The target is a peptidase A2 domain-containing protein from Sphingomonas, and the sequence used here may cover just one domain of it. The starting design, an 82-residue minibinder, sits against an exposed strand edge flanked by methionines and aromatic side chains.

Target sequence: MMRRFAWLLLATLTAAAPPPTERVIAPDGLVPVTINGVTRTVRIDPGATAMPIITTEFAKASSMKPGMFGFMMGFGPNVRISGGTALARVAFGGGNPAKRRIGFTEKPFASGIAGVFGPGSLPDPIVHFRLRDSVAGERTTVFPMVDQGDLFGGWAERFAIIMVEGQPMRVRFDPHHPRTLANAGAAVRLARAYGGTLSGSTSPAEIAFGVERPIRAMTLATPLTVGPLSIATLGVRTVDHGNTDTIADADQHADPNEVVVTGKGKHDIKRDRLSIGADQLNRCSSIVFDKPARQIRLSCR

Starting binder sequence: MKLEVVDQKMYYDVKNNAIEIETLILGPITESQVREAQLEVLKLDLEWIEKNKIDLPEIPRIKMEILDDGKRYLRVRTTFYL

Folding the sequences together gives this model.
Amino acid sequence: MMRRFAWLLLATLTAAAPPPTERVIAPDGLVPVTINGVTRTVRIDPGATAMPIITTEFAKASSMKPGMFGFMMGFGPNVRISGGTALARVAFGGGNPAKRRIGFTEKPFASGIAGVFGPGSLPDPIVHFRLRDSVAGERTTVFPMVDQGDLFGGWAERFAIIMVEGQPMRVRFDPHHPRTLANAGAAVRLARAYGGTLSGSTSPAEIAFGVERPIRAMTLATPLTVGPLSIATLGVRTVDHGNTDTIADADQHADPNEVVVTGKGKHDIKRDRLSIGADQLNRCSSIVFDKPARQIRLSCR
Amino acid sequence: MKLEVVDQKMYYDVKNNAIEIETLILGPITESQVREAQLEVLKLDLEWIEKNKIDLPEIPRIKMEILDDGKRYLRVRTTFYL
């Protein structure tokens, strides 16, 4: 074949598509958001739940009127928060408004912020969370990304996928939360795969919105690898999404006040969650959500 | 049976991508009447779903829970997974 076929494939048959527009989010995640002419500071947070949620003050200042349709967020058995919702046109910085269903609550936010929005809430196809300056020799890992769907506003949660004993596990990167945590269902799978052992007493940890859940420490005999991260210890939400009865316990569980809810429910692995917090992400410079490519890219030392 | 519905609240479950409807019914509702009450609540819930043009999966997953004992009130939670 004497023709320079490679040149024809590269140069003459397709126009190069322009690169997707990228938004860079500063390390604190703070962005001005405008609703009905009112501007407040929110956090764009890779660890945020699906629905955008603002303070009741911001909702009132923006003249938002709740309908009969609210939101709820479950944290564990009989532990939930709820609030109203409304449709609103939301501008992120100087951009054009996008229509979103917004939740609002009286529950606490971090000081000085009026809302928390996930990367799915932004209209931008690529959302780059700059956690800190990059350094030479960092390694970038690409994860498959899944979302929860977008039936009610296109803000669906976005998760990285790892494989644990041949089954997927959804991973959230949560740089604004101090702790790496797994729910009980995820912890059972991790303990089986990596030789996990619970130890120490149960203690409370805040998950979000001032909600505390019981946590115990787990050590893995073989560290879990998540891209460039090697995770040998994590917190376990021992009664959230299952129980930890099958995990080895160095201390025998000694908290008689811990509520164990035994449901007849099947273990739904799609509800397993590993949330990687600042305790692991402190060595990472960036998290990139690439919506068209359906990828999350993590860059760490 | 005819239910006296005192209150009904509808929520989007942001973590499970589900619709939750909680219906509060004035009691007494005896243990033998609970199944019939649940069926009537499900009928009301489906009417609400249709009225609000919410698309359910072709074969919907539905969970119903009884949250009170029915002596003063019966509280029913219906969850429609989307």

Every structure and outcome described here is a computed prediction, and none has been checked by experiment.

At the start, the binder's Met10, Tyr12 and Val14 form backbone hydrogen bonds with the target strand carrying Gly70 and Met72. Nearby, binder Glu20 makes a salt bridge with target Arg80. Each variant is built on the current lead, the best design so far, and compared with it.

The first variant changes tyrosine 12 to phenylalanine and glutamate 58 to tyrosine. Binder Tyr12 rests against the target's Met51, Phe69 and Phe152, while binder Glu58 has no lasting contact. Quick sanity check on this pair: gain, loss, or wash?

Prediction: Gain, and both mutations are carried forward. Phe12 keeps the old contacts and adds the target's Arg101 and Trp155, while binder Trp48 reaches target Met68. Tyr58 still finds no steady partner. Removing a hydroxyl plausibly suits the largely nonpolar surroundings of position 12, but this variant cannot separate the two mutations.

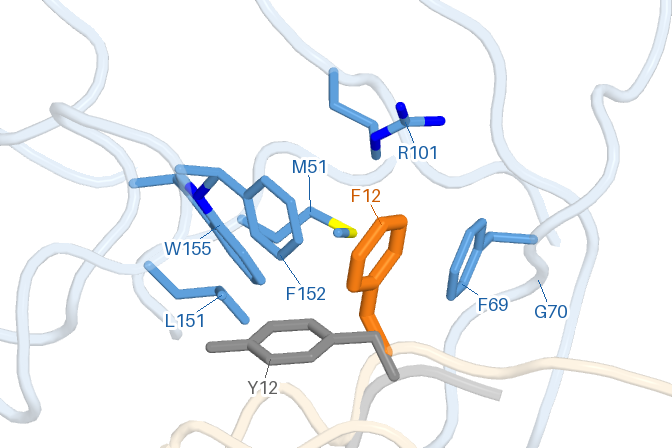
Tyrosine 12 to phenylalanine, with the old side chain in gray, the new one in orange, and target residues including Met51, Phe69, Arg101 and Trp155 in blue. In every panel, a dashed line is a polar contact in that particular model; the text follows the consensus of the predictions, so the two can differ.

Met64, in the binder's third strand, makes no persistent contact with the target. Is methionine 64 to proline harmful or helpful to the complex?

Prediction: Helpful, so this becomes the current lead. Pro64 does not engage the target either. Elsewhere, binder Asn52 meets target Phe69, and binder Phe12 loses target Phe152. Proline may restrict the backbone to a useful shape, though the contacts do not explain the gain.

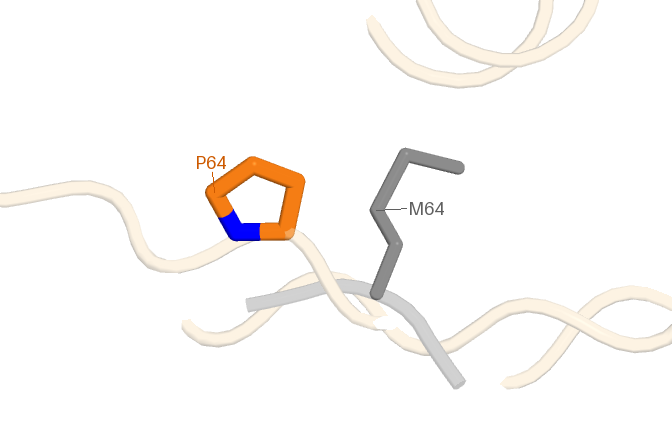
Methionine 64 to proline, with no target residue near enough to be drawn.

Binder Phe12 now lies against the target's Met51, Phe69, Arg101 and Trp155. Is the variant that returns phenylalanine 12 to tyrosine worth pursuing for binding?

Prediction: No, it is expected to bind far worse. Tyr12 keeps its backbone hydrogen bonds but trades the target's Arg101 and Trp155 for Leu151, and the salt bridge from binder Glu22 to target Arg80 disappears. The hydroxyl is the only chemical difference, which suggests that this pocket accommodates a polar ring tip poorly. Phe12 stays.

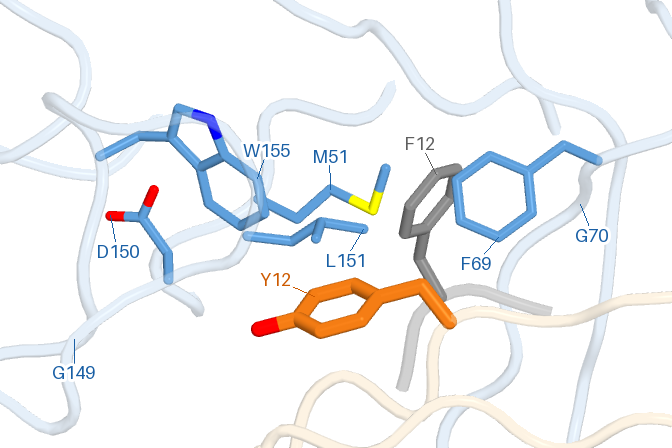
Phenylalanine 12 to tyrosine, beside target Met51, Phe69, Leu151 and Trp155.

Binder Val14, in the loop after the first strand, touches the target's Thr49, Phe71 and Met73, and shares target Met51 and Trp155 with binder Phe12. True or false: changing phenylalanine 12 to threonine and valine 14 to histidine strengthens binding.

Prediction: False; computed binding gets far weaker, and the pair is dropped. The binder can no longer be placed reliably on the target. Shrinking one nonpolar side chain while making its neighbor larger and more polar probably disrupts their shared patch, though neither mutation can be blamed alone.

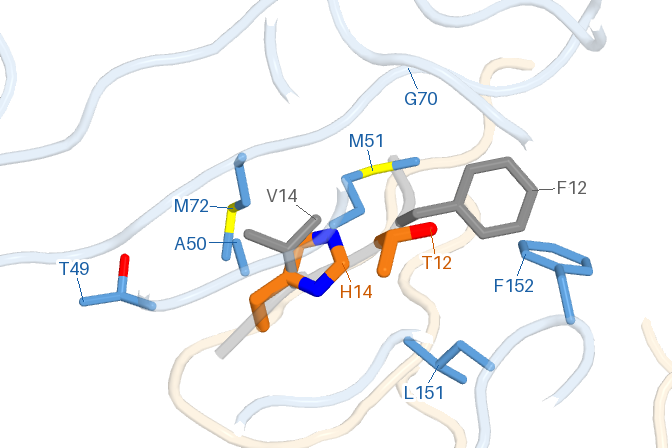
Phenylalanine 12 to threonine and valine 14 to histidine, with target Thr49, Met51, Met72 and Phe152.

Binder Met10 contacts the target's Met68 and Phe69 and pairs with the backbone of its Gly70, while binder Val14 pairs with target Met72. So if I change methionine 10 to proline and valine 14 to proline, does binding go down?

Prediction: Yes, modelled binding drops sharply, and neither proline is kept. Pro10 retains the bond to target Gly70 but loses Met68. Pro14 loses the bond to target Met72 along with the contacts to Phe71 and Met73. Proline has no backbone NH to donate, which could explain the broken pairing at position 14, although both mutations may contribute.

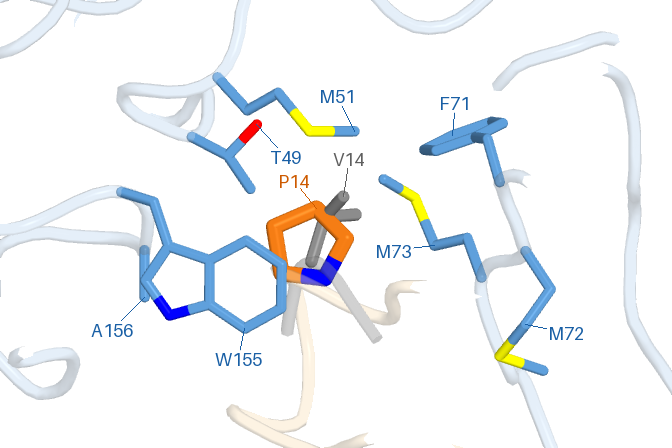
Valine 14 to proline, among target Thr49, Met51, Phe71, Met72, Met73 and Trp155.

Asn17, in the binder's second strand, leans on target Gln148 and hydrogen bonds to its backbone. A quick check on asparagine 17 to aspartate: gain, loss, or wash?

Prediction: Loss, so Asn17 remains. Asp17 still touches target Gln148, but the hydrogen bond is gone. The likely reason is that asparagine's amide can donate a hydrogen to a backbone carbonyl, whereas the similarly shaped carboxylate cannot.

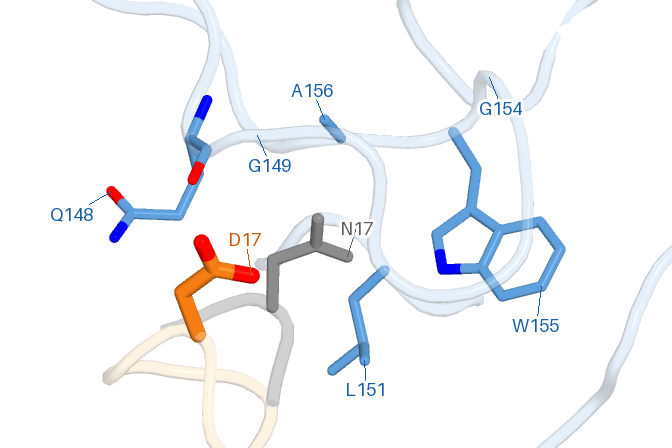
Asparagine 17 to aspartate, near target Gln148, Leu151 and Trp155.

Binder Asp13 sits against target Met72, and its backbone hydrogen bonds to target Trp155. Does aspartate 13 to tyrosine harm or help the complex?

Prediction: It does a great deal of harm, and the current lead stands. No dependable bound arrangement emerges, so there are no new contacts to interpret. The bulky ring may fit poorly beside the paired strands, but that is a guess.

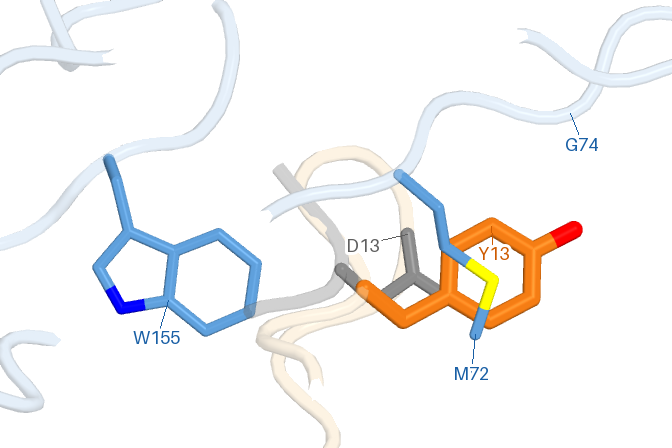
Aspartate 13 to tyrosine, with target Met72, Gly74 and Trp155.

Binder Tyr11 lies across the target's Gly70, Phe71, Met72 and Ser82. Is the tyrosine 11 to leucine variant worth pursuing for binding?

Prediction: No, its computed binding is much worse, and Tyr11 is retained. Leu11 reaches only target Gly70 and Met72. Binder Phe12 also loses target Met51, and binder Glu22 loses its salt bridge to target Arg80. A broad, flat ring seems to cover this surface better than a shorter, branched side chain.

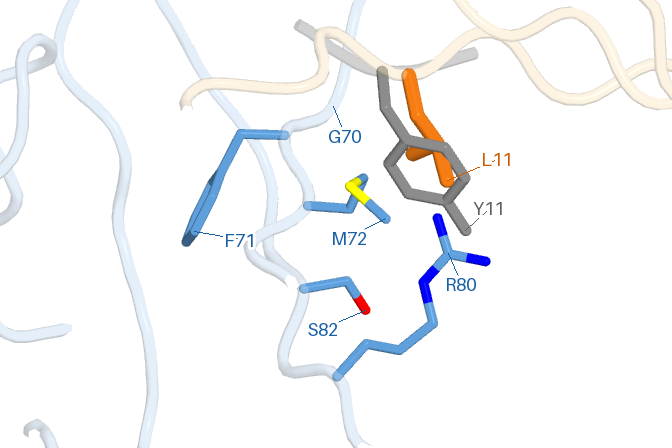
Tyrosine 11 to leucine, facing target Gly70, Phe71, Met72, Arg80 and Ser82.

Pro60, in the binder's third strand, has no regular partner on the target. True or false: proline 60 to isoleucine strengthens binding.

Prediction: True, predicted binding improves greatly, and this variant becomes the current lead. The binder shifts, and Ile60 pairs its backbone with target Val261. In this arrangement, binder Tyr58 and Ile62 also pair with target Gly263 and Val259. Binder Lys15 gains target Phe75, and binder Asn16 bonds to target Gly74 and Arg271, while some contacts go, including that of binder Phe12 with target Trp155. Replacing proline restores a backbone NH, and isoleucine favors an extended strand, so both features probably support the pairing.

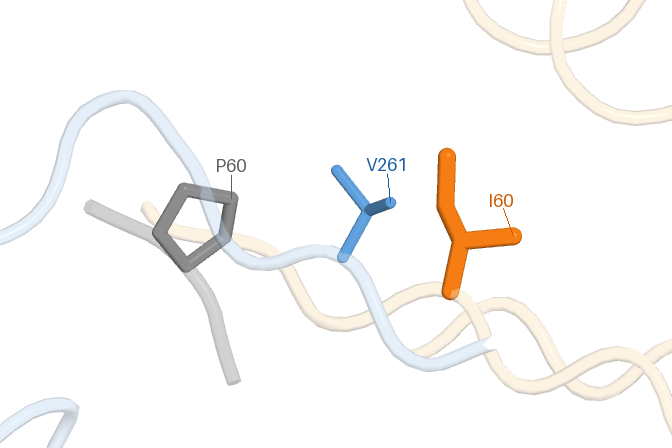
Proline 60 to isoleucine beside target Val261, with the earlier binder superimposed on the variant's pose.

Binder Tyr58 now rests on the target's Gly263 and Lys264. If I change tyrosine 58 to glutamate, as in the starting design, does binding go down?

Prediction: Yes, it is predicted to fall steeply, so Tyr58 stays. Glu58 keeps the backbone bond to target Gly263 but no longer packs against that residue. It forms a salt bridge with target Lys270 while also approaching the negatively charged target Asp268. Repulsion and the loss of the ring's packing may outweigh the new ion pair.

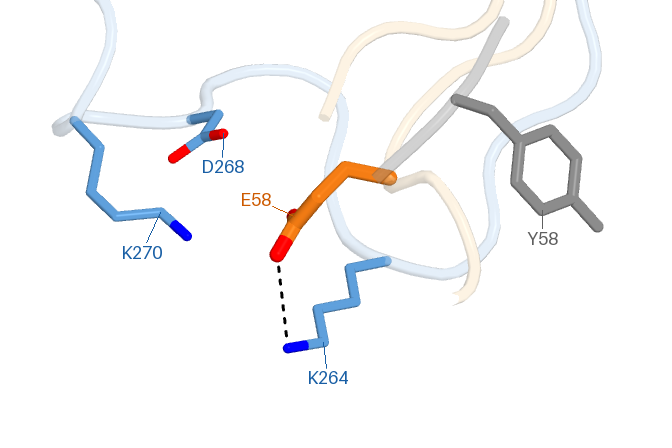
Tyrosine 58 to glutamate near target Lys264, Asp268 and Lys270, with the earlier binder superimposed on the variant's pose.

Binder Glu20 touches target Met72 and forms a salt bridge with target Arg80. Sanity check on glutamate 20 to tyrosine: gain, loss, or wash?

Prediction: A large loss, and the mutation is discarded. The variant's position on the target is too uncertain to describe. A neutral ring cannot replace the charge pairing with target Arg80, which is a plausible cause, though added bulk could matter too.

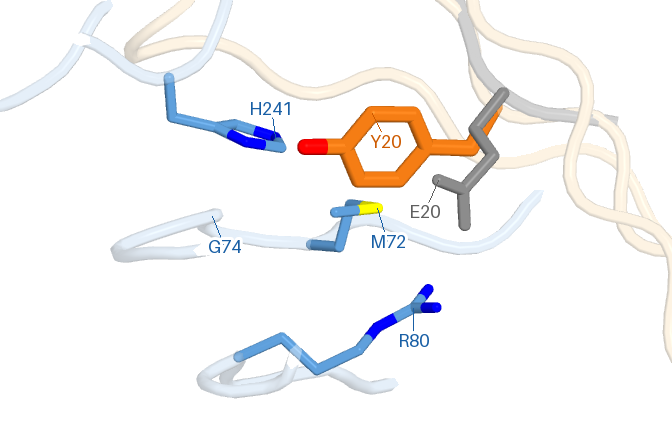
Glutamate 20 to tyrosine near target Met72, Gly74, Arg80 and His241, with the variant superimposed on the earlier design's pose.

Binder Tyr58 pairs with the backbone of target Gly263 and lies against Lys264 beside it. Is tyrosine 58 to proline harmful or helpful to the complex?

Prediction: Very harmful, leaving the current lead unchanged. Pro58 keeps the backbone bond but loses the packing. Other contacts go with it: binder Ile54 with target Lys264, binder Pro57 with target Gly265, and binder Leu42 with target Val261. Together with the glutamate result, this suggests that the aromatic side chain supplies something that backbone pairing alone does not.

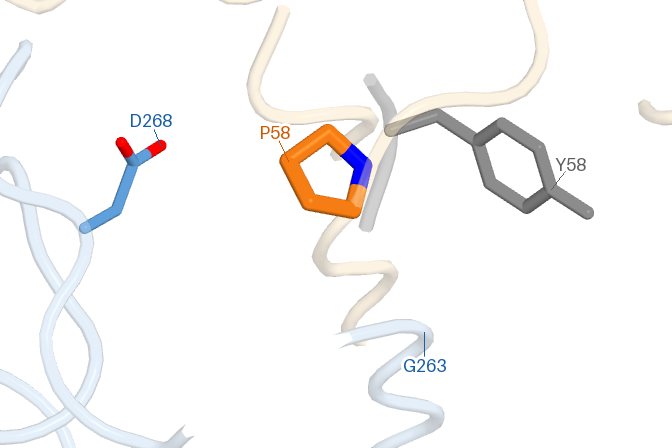
Tyrosine 58 to proline near target Gly263 and Asp268, with the earlier binder superimposed on the variant's pose.

Binder Ile60 meets the target through backbone pairing with Val261. Is the isoleucine 60 to glutamine variant worth pursuing for binding?

Prediction: No, modelled binding is far weaker, and Ile60 is kept. Gln60 makes the same backbone bond, so the contacts offer no explanation. An available NH is apparently not enough, and isoleucine's nonpolar, beta-branched side chain may help hold the strand in shape.

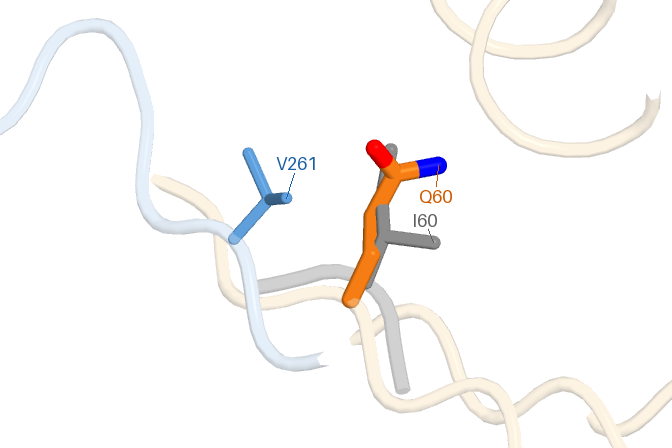
Isoleucine 60 to glutamine, beside target Val261.

Binder Met10 touches target Phe69 and pairs with the backbone of target Gly70. True or false: methionine 10 to isoleucine strengthens binding.

Prediction: False; expected binding is essentially unchanged, and the current lead keeps Met10. Ile10 makes the same contacts, suggesting that either nonpolar side chain serves here.

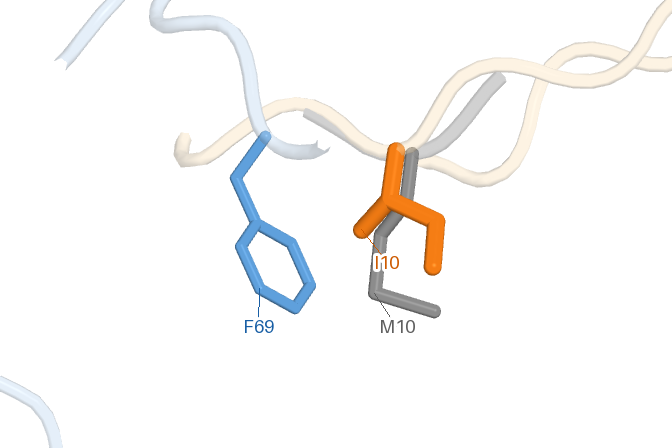
Methionine 10 to isoleucine, beside target Phe69.

The best design overall carries tyrosine 12 to phenylalanine, glutamate 58 to tyrosine, proline 60 to isoleucine and methionine 64 to proline. It is predicted to bind far better than the starting design, and its interface is modelled with confidence.

Final binder sequence: MKLEVVDQKMYFDVKNNAIEIETLILGPITESQVREAQLEVLKLDLEWIEKNKIDLPYIIRIKPEILDDGKRYLRVRTTFYL

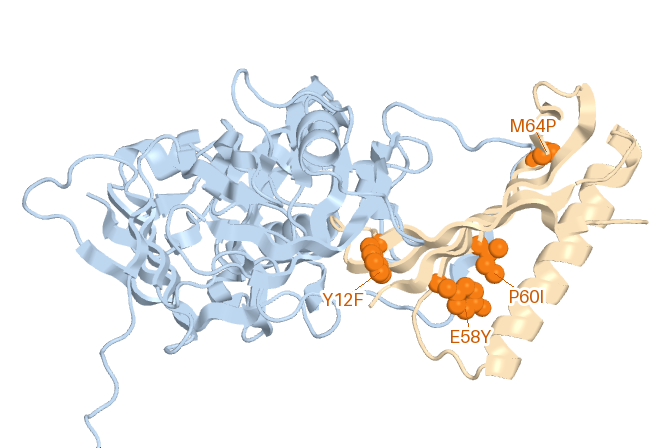
The whole final complex, with the target in pale blue, the binder in pale orange, and the side chains that differ from the start as orange spheres.

The predictions favor a binder that pairs with two target strands, one at Gly70 to Met72 and the other at Val259 to Gly263. Along the first, they favor methionine or isoleucine at binder position 10, a broad ring at 11, phenylalanine at 12 and a compact valine at 14, with Asp13 retained between them. Around this patch, they prefer an amide at binder position 17 beside target Gln148 and an acid at 20 facing target Arg80. Along the second strand, they favor the binder's aromatic Tyr58 and beta-branched Ile60, with Pro64 just beyond the paired stretch.

The changes they disfavor are a hydroxyl on the ring at binder position 12, leucine at 11, tyrosine at 13 or 20, negative charge at 17 or 58, glutamine at 60, and proline within the segments that pair with the target's backbone.